# Redesigning a nanobody against a bacterial DUF4304 protein

The target is a bacterial DUF4304 domain-containing protein: MTLCSDTSQGEHLTIPRKKAIPDEVREEVERIVSKFNRKMFRNSGIAYSTQYKGKYLYLKRNEHGKPGPICRLTYTGEMDAWEFAIYKYSANGYDPDEWFFPGVNKVDGTIKGAMLAGLEAYPV

The starting nanobody, numbered sequentially along its chain: QVQLVESGGGLVQAGGSLRLSCAASRRISDFKDMAWFRQAPGKEREFVAKIDIKTDETTYGDSVKGRFTISRDKGKNTVYLQMDSLKPEDTAVYYCAARVSRSDDRLKGFTIYWGQGTQVTVSS

Predicted complex (target, then binder):
């Protein structure tokens, strides 16, 4: 942003504020999650779902109509560099520093890795 | 992307010492921390030691406190695990791991890069 921007009457070009997680990224995430659900949870009443807020992607899992938080991902600009935080029921929140959960070895920056980590940490 | 390569594993008699090295494919100055984990056959992957890259603060698993030391050289992209007073129970594949975050906000999360592992075998 230039500090010398024109303050005159003719507001001319406004650069739209970019979504923190762009629509094309959200579309790719939804494709990955849908594929995972089909492969891993076919006919089971279980599915991961997504919730976007700012640069956060929350992965939740609906288990027979009972939704529960699993993990939070932070978009950093690349599909292989999502930043992971596991949900901890003991803390009622996401812990970005927690190393000690089953499935940590699946955390690799990808959406699939996050869902695998979540499945191991919180088995169905 | 980060590649981690472990070296220094091998066969050693109980009471002996080994020094493991982990070389990162790029500078580690912007990593959150680096750690060693280990996995013995039939067991879950176990935390061994961690070094915070900014502060050099170290943390150890209870089973290795006082015997193992994690360290790094300032200005290098290599982390070390000095293992002294080795016991047969230390036999495992040792994995180097790096937690990386692009965000300045340390509460956002991380991704993990894992090495391939190096075998340590301690004979009685």

Every structure and outcome here comes from computation, not from measured binding.

1. Swapping Arg106 to Pro and Leu107 to Gly seems to enhance predicted affinity, and this design becomes the parent. Both CDR3 residues only grazed the target, at Pro96 and, for Leu107, Arg72. Gly107 still brushes Pro96, while Pro106 makes no lasting contact. The binder gains contacts with target Trp99 and Val104 but loses its salt bridges to Asp97. Perhaps rigid proline and flexible glycine together suit the loop's shape.

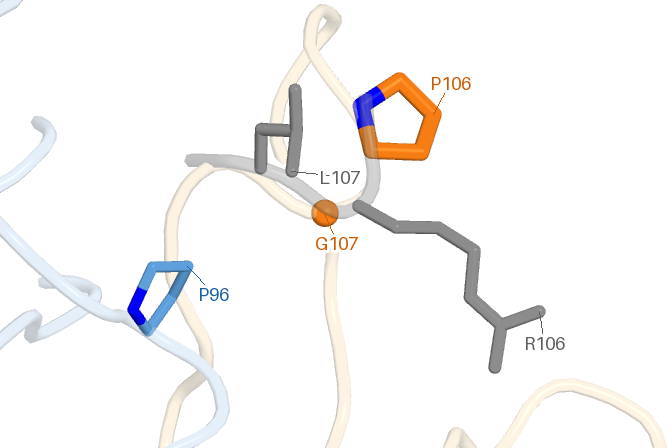
Arg106 to Pro and Leu107 to Gly near target Pro96, with old side chains gray, new ones orange and target residues blue. The close-ups each come from a single predicted structure, whose polar contacts are dashed; the text goes by what most predictions agree on, which may be fewer bonds.

2. With Gly109 to Leu and Phe110 to Leu, the binder is a much weaker predicted hit than the parent. It has no reliable placement on the target. In the parent's CDR3, Phe110 rests against target Pro96 and pairs backbones with Phe84. Added bulk at 109 or the missing ring at 110 could upset that fit.

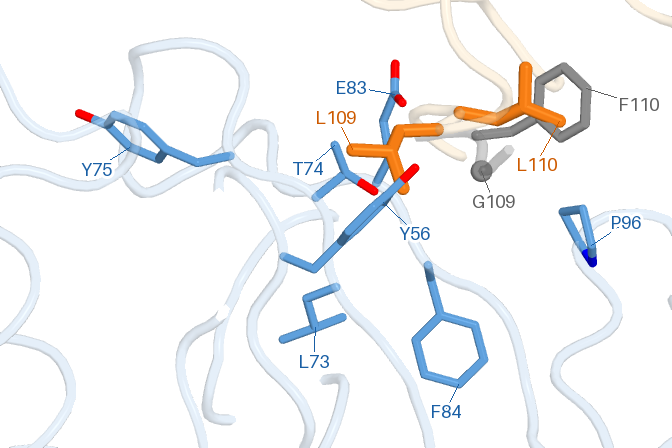
Gly109 to Leu and Phe110 to Leu, overlaid on the parent's pose near target Glu83, Phe84 and Pro96.

3. The prediction for Thr111 to Asp with Ile112 to Tyr is strongly affinity-reducing. In CDR3, Thr111 hydrogen-bonds to the backbone of target Ala81, and Ile112 nestles against Trp99 and Val107. The variant finds no convincing pose, possibly because tyrosine is too large for that greasy spot.

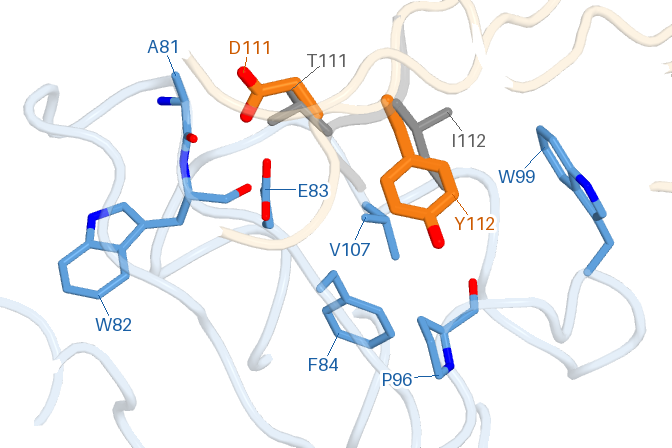
Thr111 to Asp and Ile112 to Tyr, overlaid on the parent's pose near target Ala81, Trp99 and Val107.

4. The Ser103 to Thr variant is expected to lose affinity. Either residue at this CDR3 position hydrogen-bonds to target Glu83 through both backbone and side chain, so the contacts don't explain the drop.

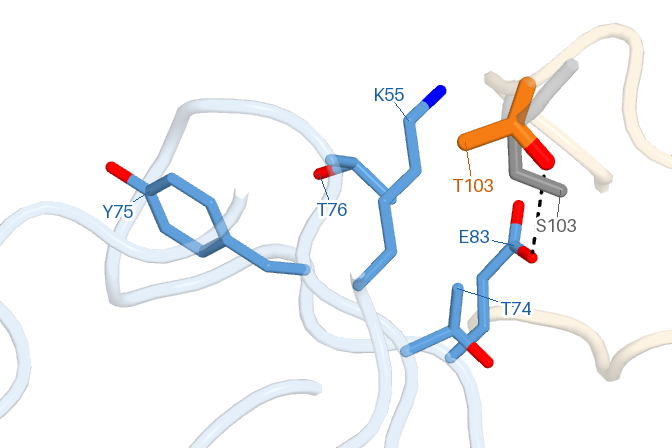
Ser103 to Thr beside target Glu83 and Thr76.

5. The Ala35 to Gly variant is modelled as a far weaker binder than the parent. Alanine's methyl group in CDR1 touches target Trp99, and glycine has nothing to replace it. Binder Ala97 also loses touch with that ring, suggesting that the small methyl helps seat the tryptophan.

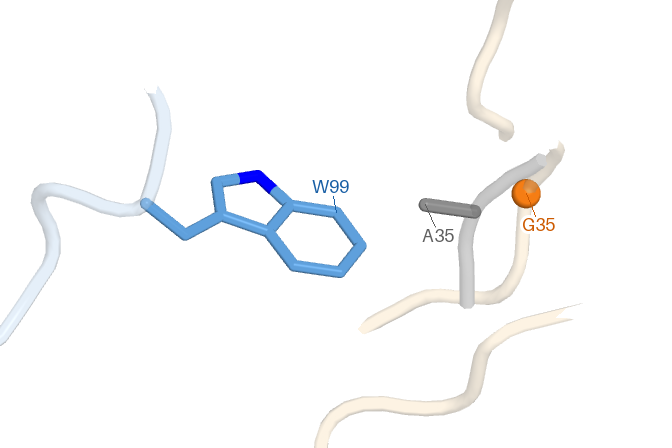
Ala35 to Gly beside target Trp99.

6. Taken together, Arg99 to Asn and Asp104 to Trp appear to strongly disfavor predicted binding. The model cannot place this CDR3 variant with confidence. Asp104 only skimmed target Lys55, but Arg99 lay against Asp97 and Trp99 and hydrogen-bonded to the backbone of Pro96 and Asp97. Asparagine may lack the reach, though the new tryptophan could also interfere.

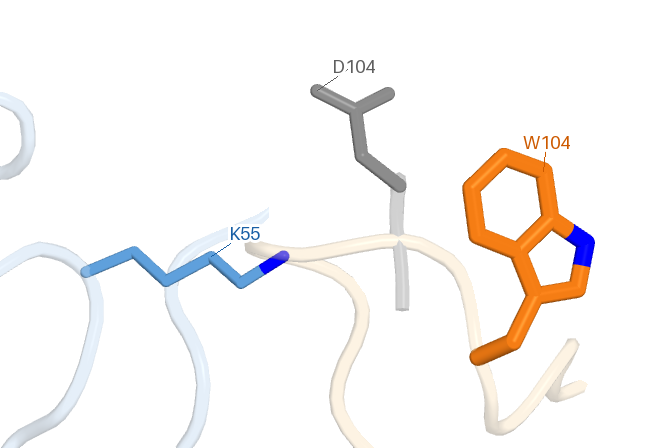
Asp104 to Trp, overlaid on the parent's pose near target Lys55.

7. Swapping Thr111 to Arg and Ile112 to Tyr seems to cut predicted affinity sharply. No dependable pose replaces the old contacts with target Ala81, Trp99 and Val107. Opposite charges at 111 have now fared alike, which casts suspicion on the shared tyrosine, although losing threonine could be enough.

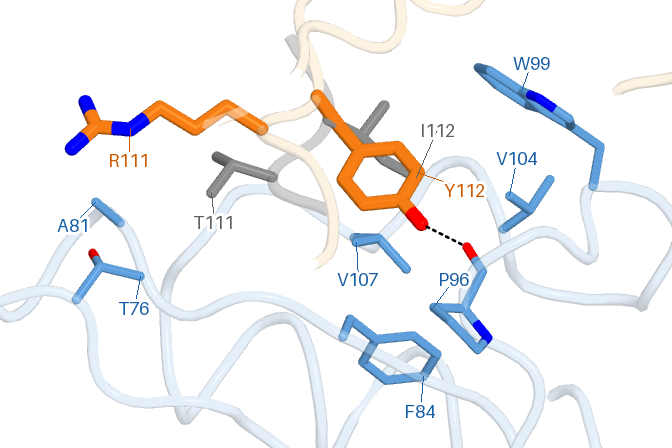
Thr111 to Arg and Ile112 to Tyr near target Ala81, Trp99 and Val107.

8. With Asp33 to Ile and Ser101 to Asn, the binder is a much weaker computed hit than the parent. Its position on the target becomes uncertain. Asp33 in CDR1 hydrogen-bonded to target Trp99, which isoleucine's side chain cannot do, and Ser101 in CDR3 hydrogen-bonded to Glu83. Either swap could be responsible.

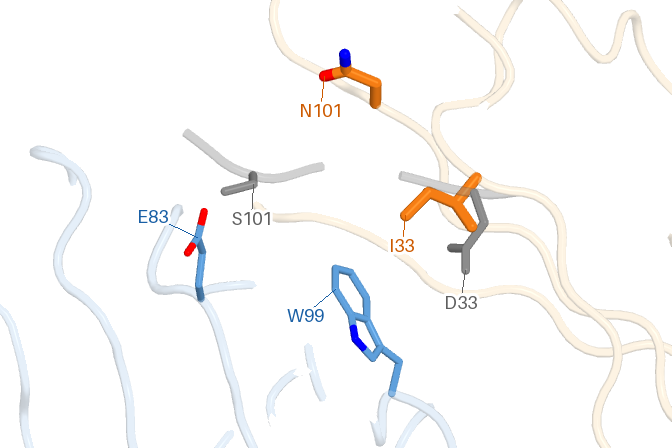
Asp33 to Ile and Ser101 to Asn near target Trp99 and Glu83.

9. Ala97 to Met with Phe110 to Asn is predicted to be heavily affinity-reducing. No trustworthy pose emerges for this CDR3 pair. Methionine may crowd target Trp99 where alanine fitted, and polar asparagine is a poor substitute for a ring lying against Pro96.

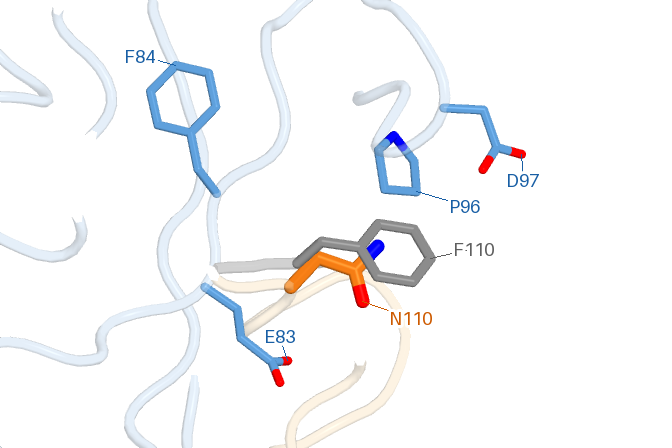
Phe110 to Asn, overlaid on the parent's pose near target Phe84 and Pro96.

10. The Gly109 to Pro variant is expected to lose much of its affinity. Glycine lightly touched target Glu83, Phe84 and Pro96, and proline leaves the binder without a credible pose. As with leucine, the likely trouble is tight space or a backbone shape that favors glycine.

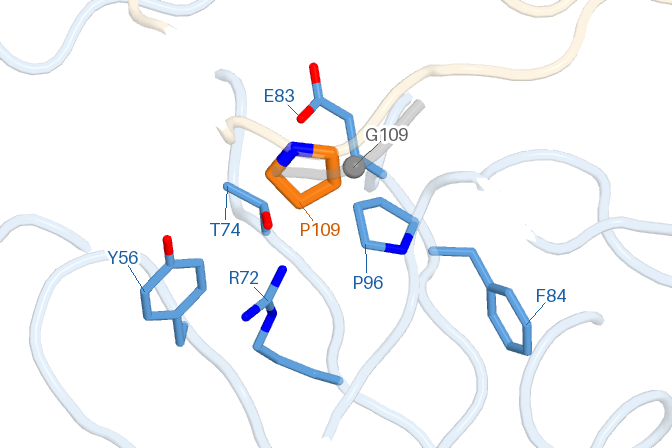
Gly109 to Pro near target Glu83, Phe84 and Pro96.

11. The variant with Arg99 to Ser and Ser101 to Asn is a far weaker predicted binder than the parent. Ser99 still meets target Trp99 but loses arginine's hydrogen bonds to the Pro96 and Asp97 backbone, while Asn101 only grazes Glu83. A new salt bridge from binder Lys32 to target Asp97 apparently cannot compensate.

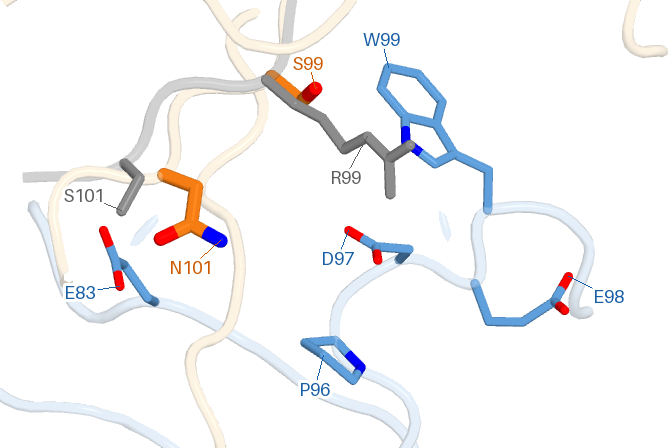
Arg99 to Ser and Ser101 to Asn near target Glu83, Pro96, Asp97 and Trp99.

12. Together, Asp105 to Ser and Thr111 to Asn appear to weigh heavily against predicted binding. The model settles on no clear pose. In CDR3, Asp105 formed a salt bridge with target Lys55 and a hydrogen bond with Tyr56. Losing that charge may matter, as may disturbing Thr111's bond to target Ala81.

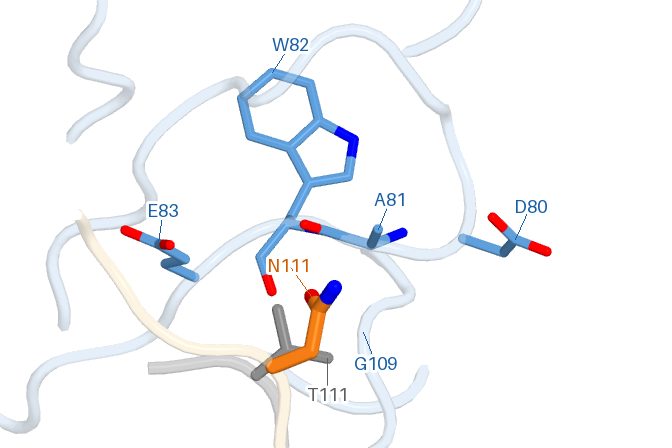
Thr111 to Asn, overlaid on the parent's pose near target Ala81 and Trp82.

13. Swapping Lys108 to Asp seems to enhance predicted affinity, and this design becomes the parent. This CDR3 lysine offered only a backbone hydrogen bond to target Arg72, a role Gly107 now takes. Aspartate forms a salt bridge with target Lys55, hydrogen-bonds to Tyr56 and engages Thr74. A negative charge plausibly suits this basic patch, despite the like-charged Glu83 nearby.

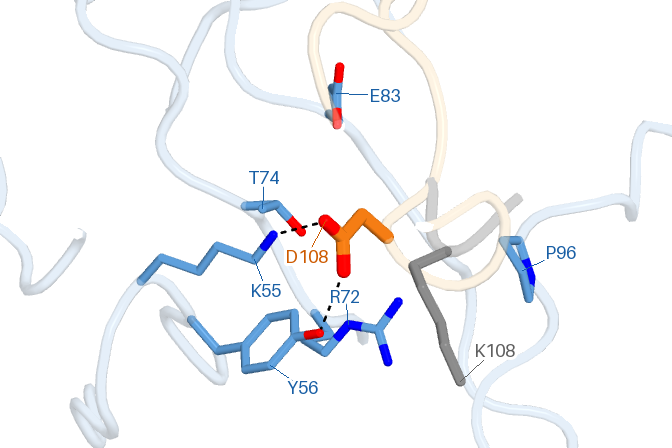
Lys108 to Asp among target Lys55, Tyr56, Arg72, Thr74 and Glu83.

14. With Asp33 to Arg and Ser101 to Thr, the binder is a much weaker modelled hit than the parent. Arg33 leans on target Trp99 more than aspartate did, but Thr101 loses serine's hydrogen bond to Glu83. Binder contacts with target Thr76, Asp80 and Ala81 also slip, so the pair may disturb the wider fit.

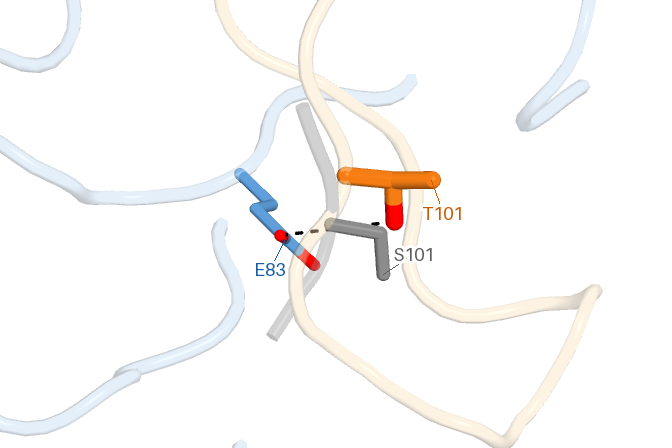
Ser101 to Thr beside target Glu83.

15. The prediction for Asp104 to Gly is affinity-enhancing, making this design the parent. Neither residue holds a steady contact with the target. Binder Ser103 gains a hydrogen bond to target Glu83 as Ser101 loses its own, so glycine may act indirectly by letting CDR3 settle differently.

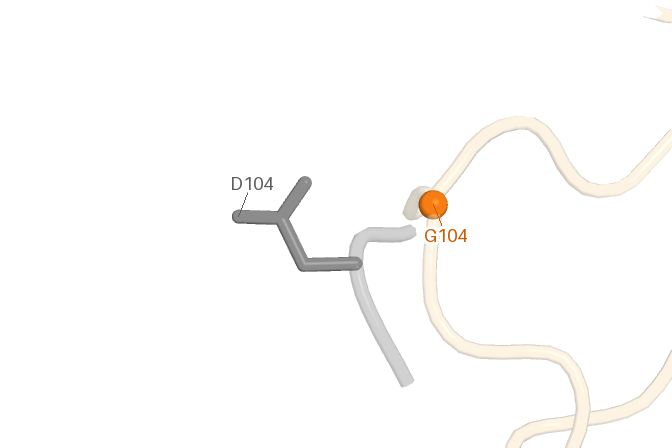
Asp104 to Gly, with no target residue close enough to draw.

16. The Arg99 to Glu variant is expected to suffer a large loss of affinity. In this parent, arginine lies against target Trp99 and grips Asp97 by a salt bridge and a backbone hydrogen bond. Glutamate would probably repel Asp97, and no reliable pose is found.

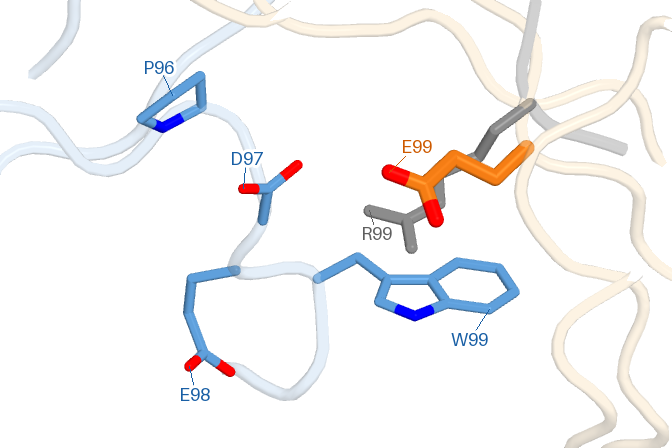
Arg99 to Glu near target Asp97, Glu98 and Trp99.

17. The Arg99 to Tyr variant is computed to be a far weaker binder than the parent. Tyrosine keeps the contact with target Trp99 but gives up the bonds to Asp97. Every replacement tried here points the same way: arginine's long, positively charged hydrogen-bond donor seems hard to imitate.

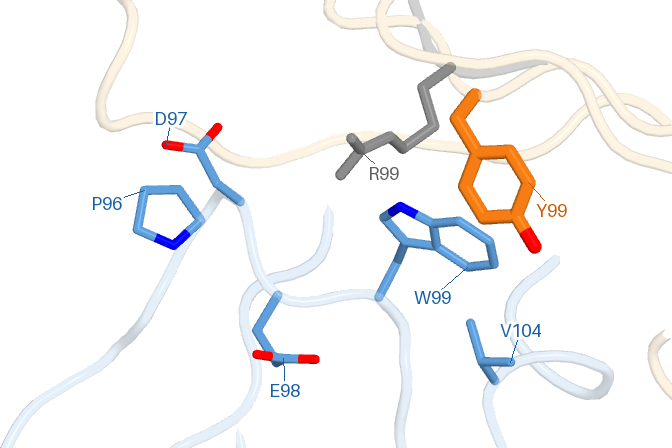
Arg99 to Tyr near target Asp97 and Trp99.

The best overall is design 15, which carries Asp104 to Gly, Arg106 to Pro, Leu107 to Gly and Lys108 to Asp. It has a confidently modelled interface and is predicted to bind far better than the start.

Its sequence: QVQLVESGGGLVQAGGSLRLSCAASRRISDFKDMAWFRQAPGKEREFVAKIDIKTDETTYGDSVKGRFTISRDKGKNTVYLQMDSLKPEDTAVYYCAARVSRSGDPGDGFTIYWGQGTQVTVSS

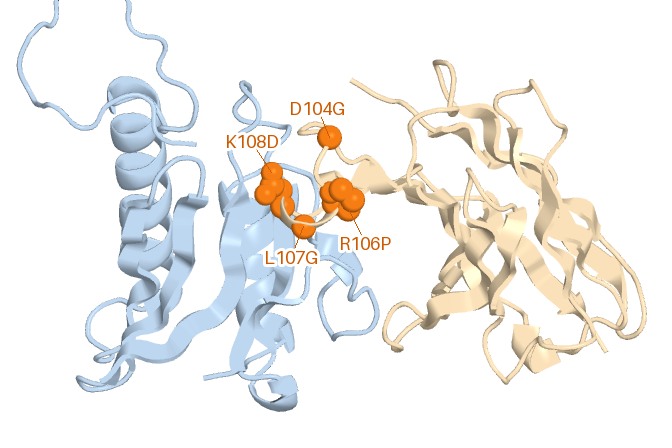
The final complex, with the target pale blue, the binder pale orange and side chains that differ from the start as orange spheres.

The predictions favor a snug, nonpolar seat for target Trp99, built from binder Ala35, Phe37, Ala97 and Ile112, with Arg99 alongside reaching to target Asp97. Framework aromatics extend that surface, Phe47 meeting target Phe100 and Trp114 meeting Val104 and Asn105.

Along the target's strands, they favor aspartate at binder 108 for Lys55 and Tyr56, serine at 103 for Glu83, and glycine at 109. Binder Arg102 holds target Thr76, Phe110 pairs backbones with Phe84, and Thr111 bonds to the backbone of Ala81 and Trp82, though 102 was never varied and 110 through 112 changed only in paired swaps.

The room for predicted gains lies in CDR3, at positions 104 and 106 through 108. The models argue against replacing the binder's Arg99 or Gly109, trimming Ala35, branching Ser103 and, less certainly, enlarging the residues that cradle target Trp99.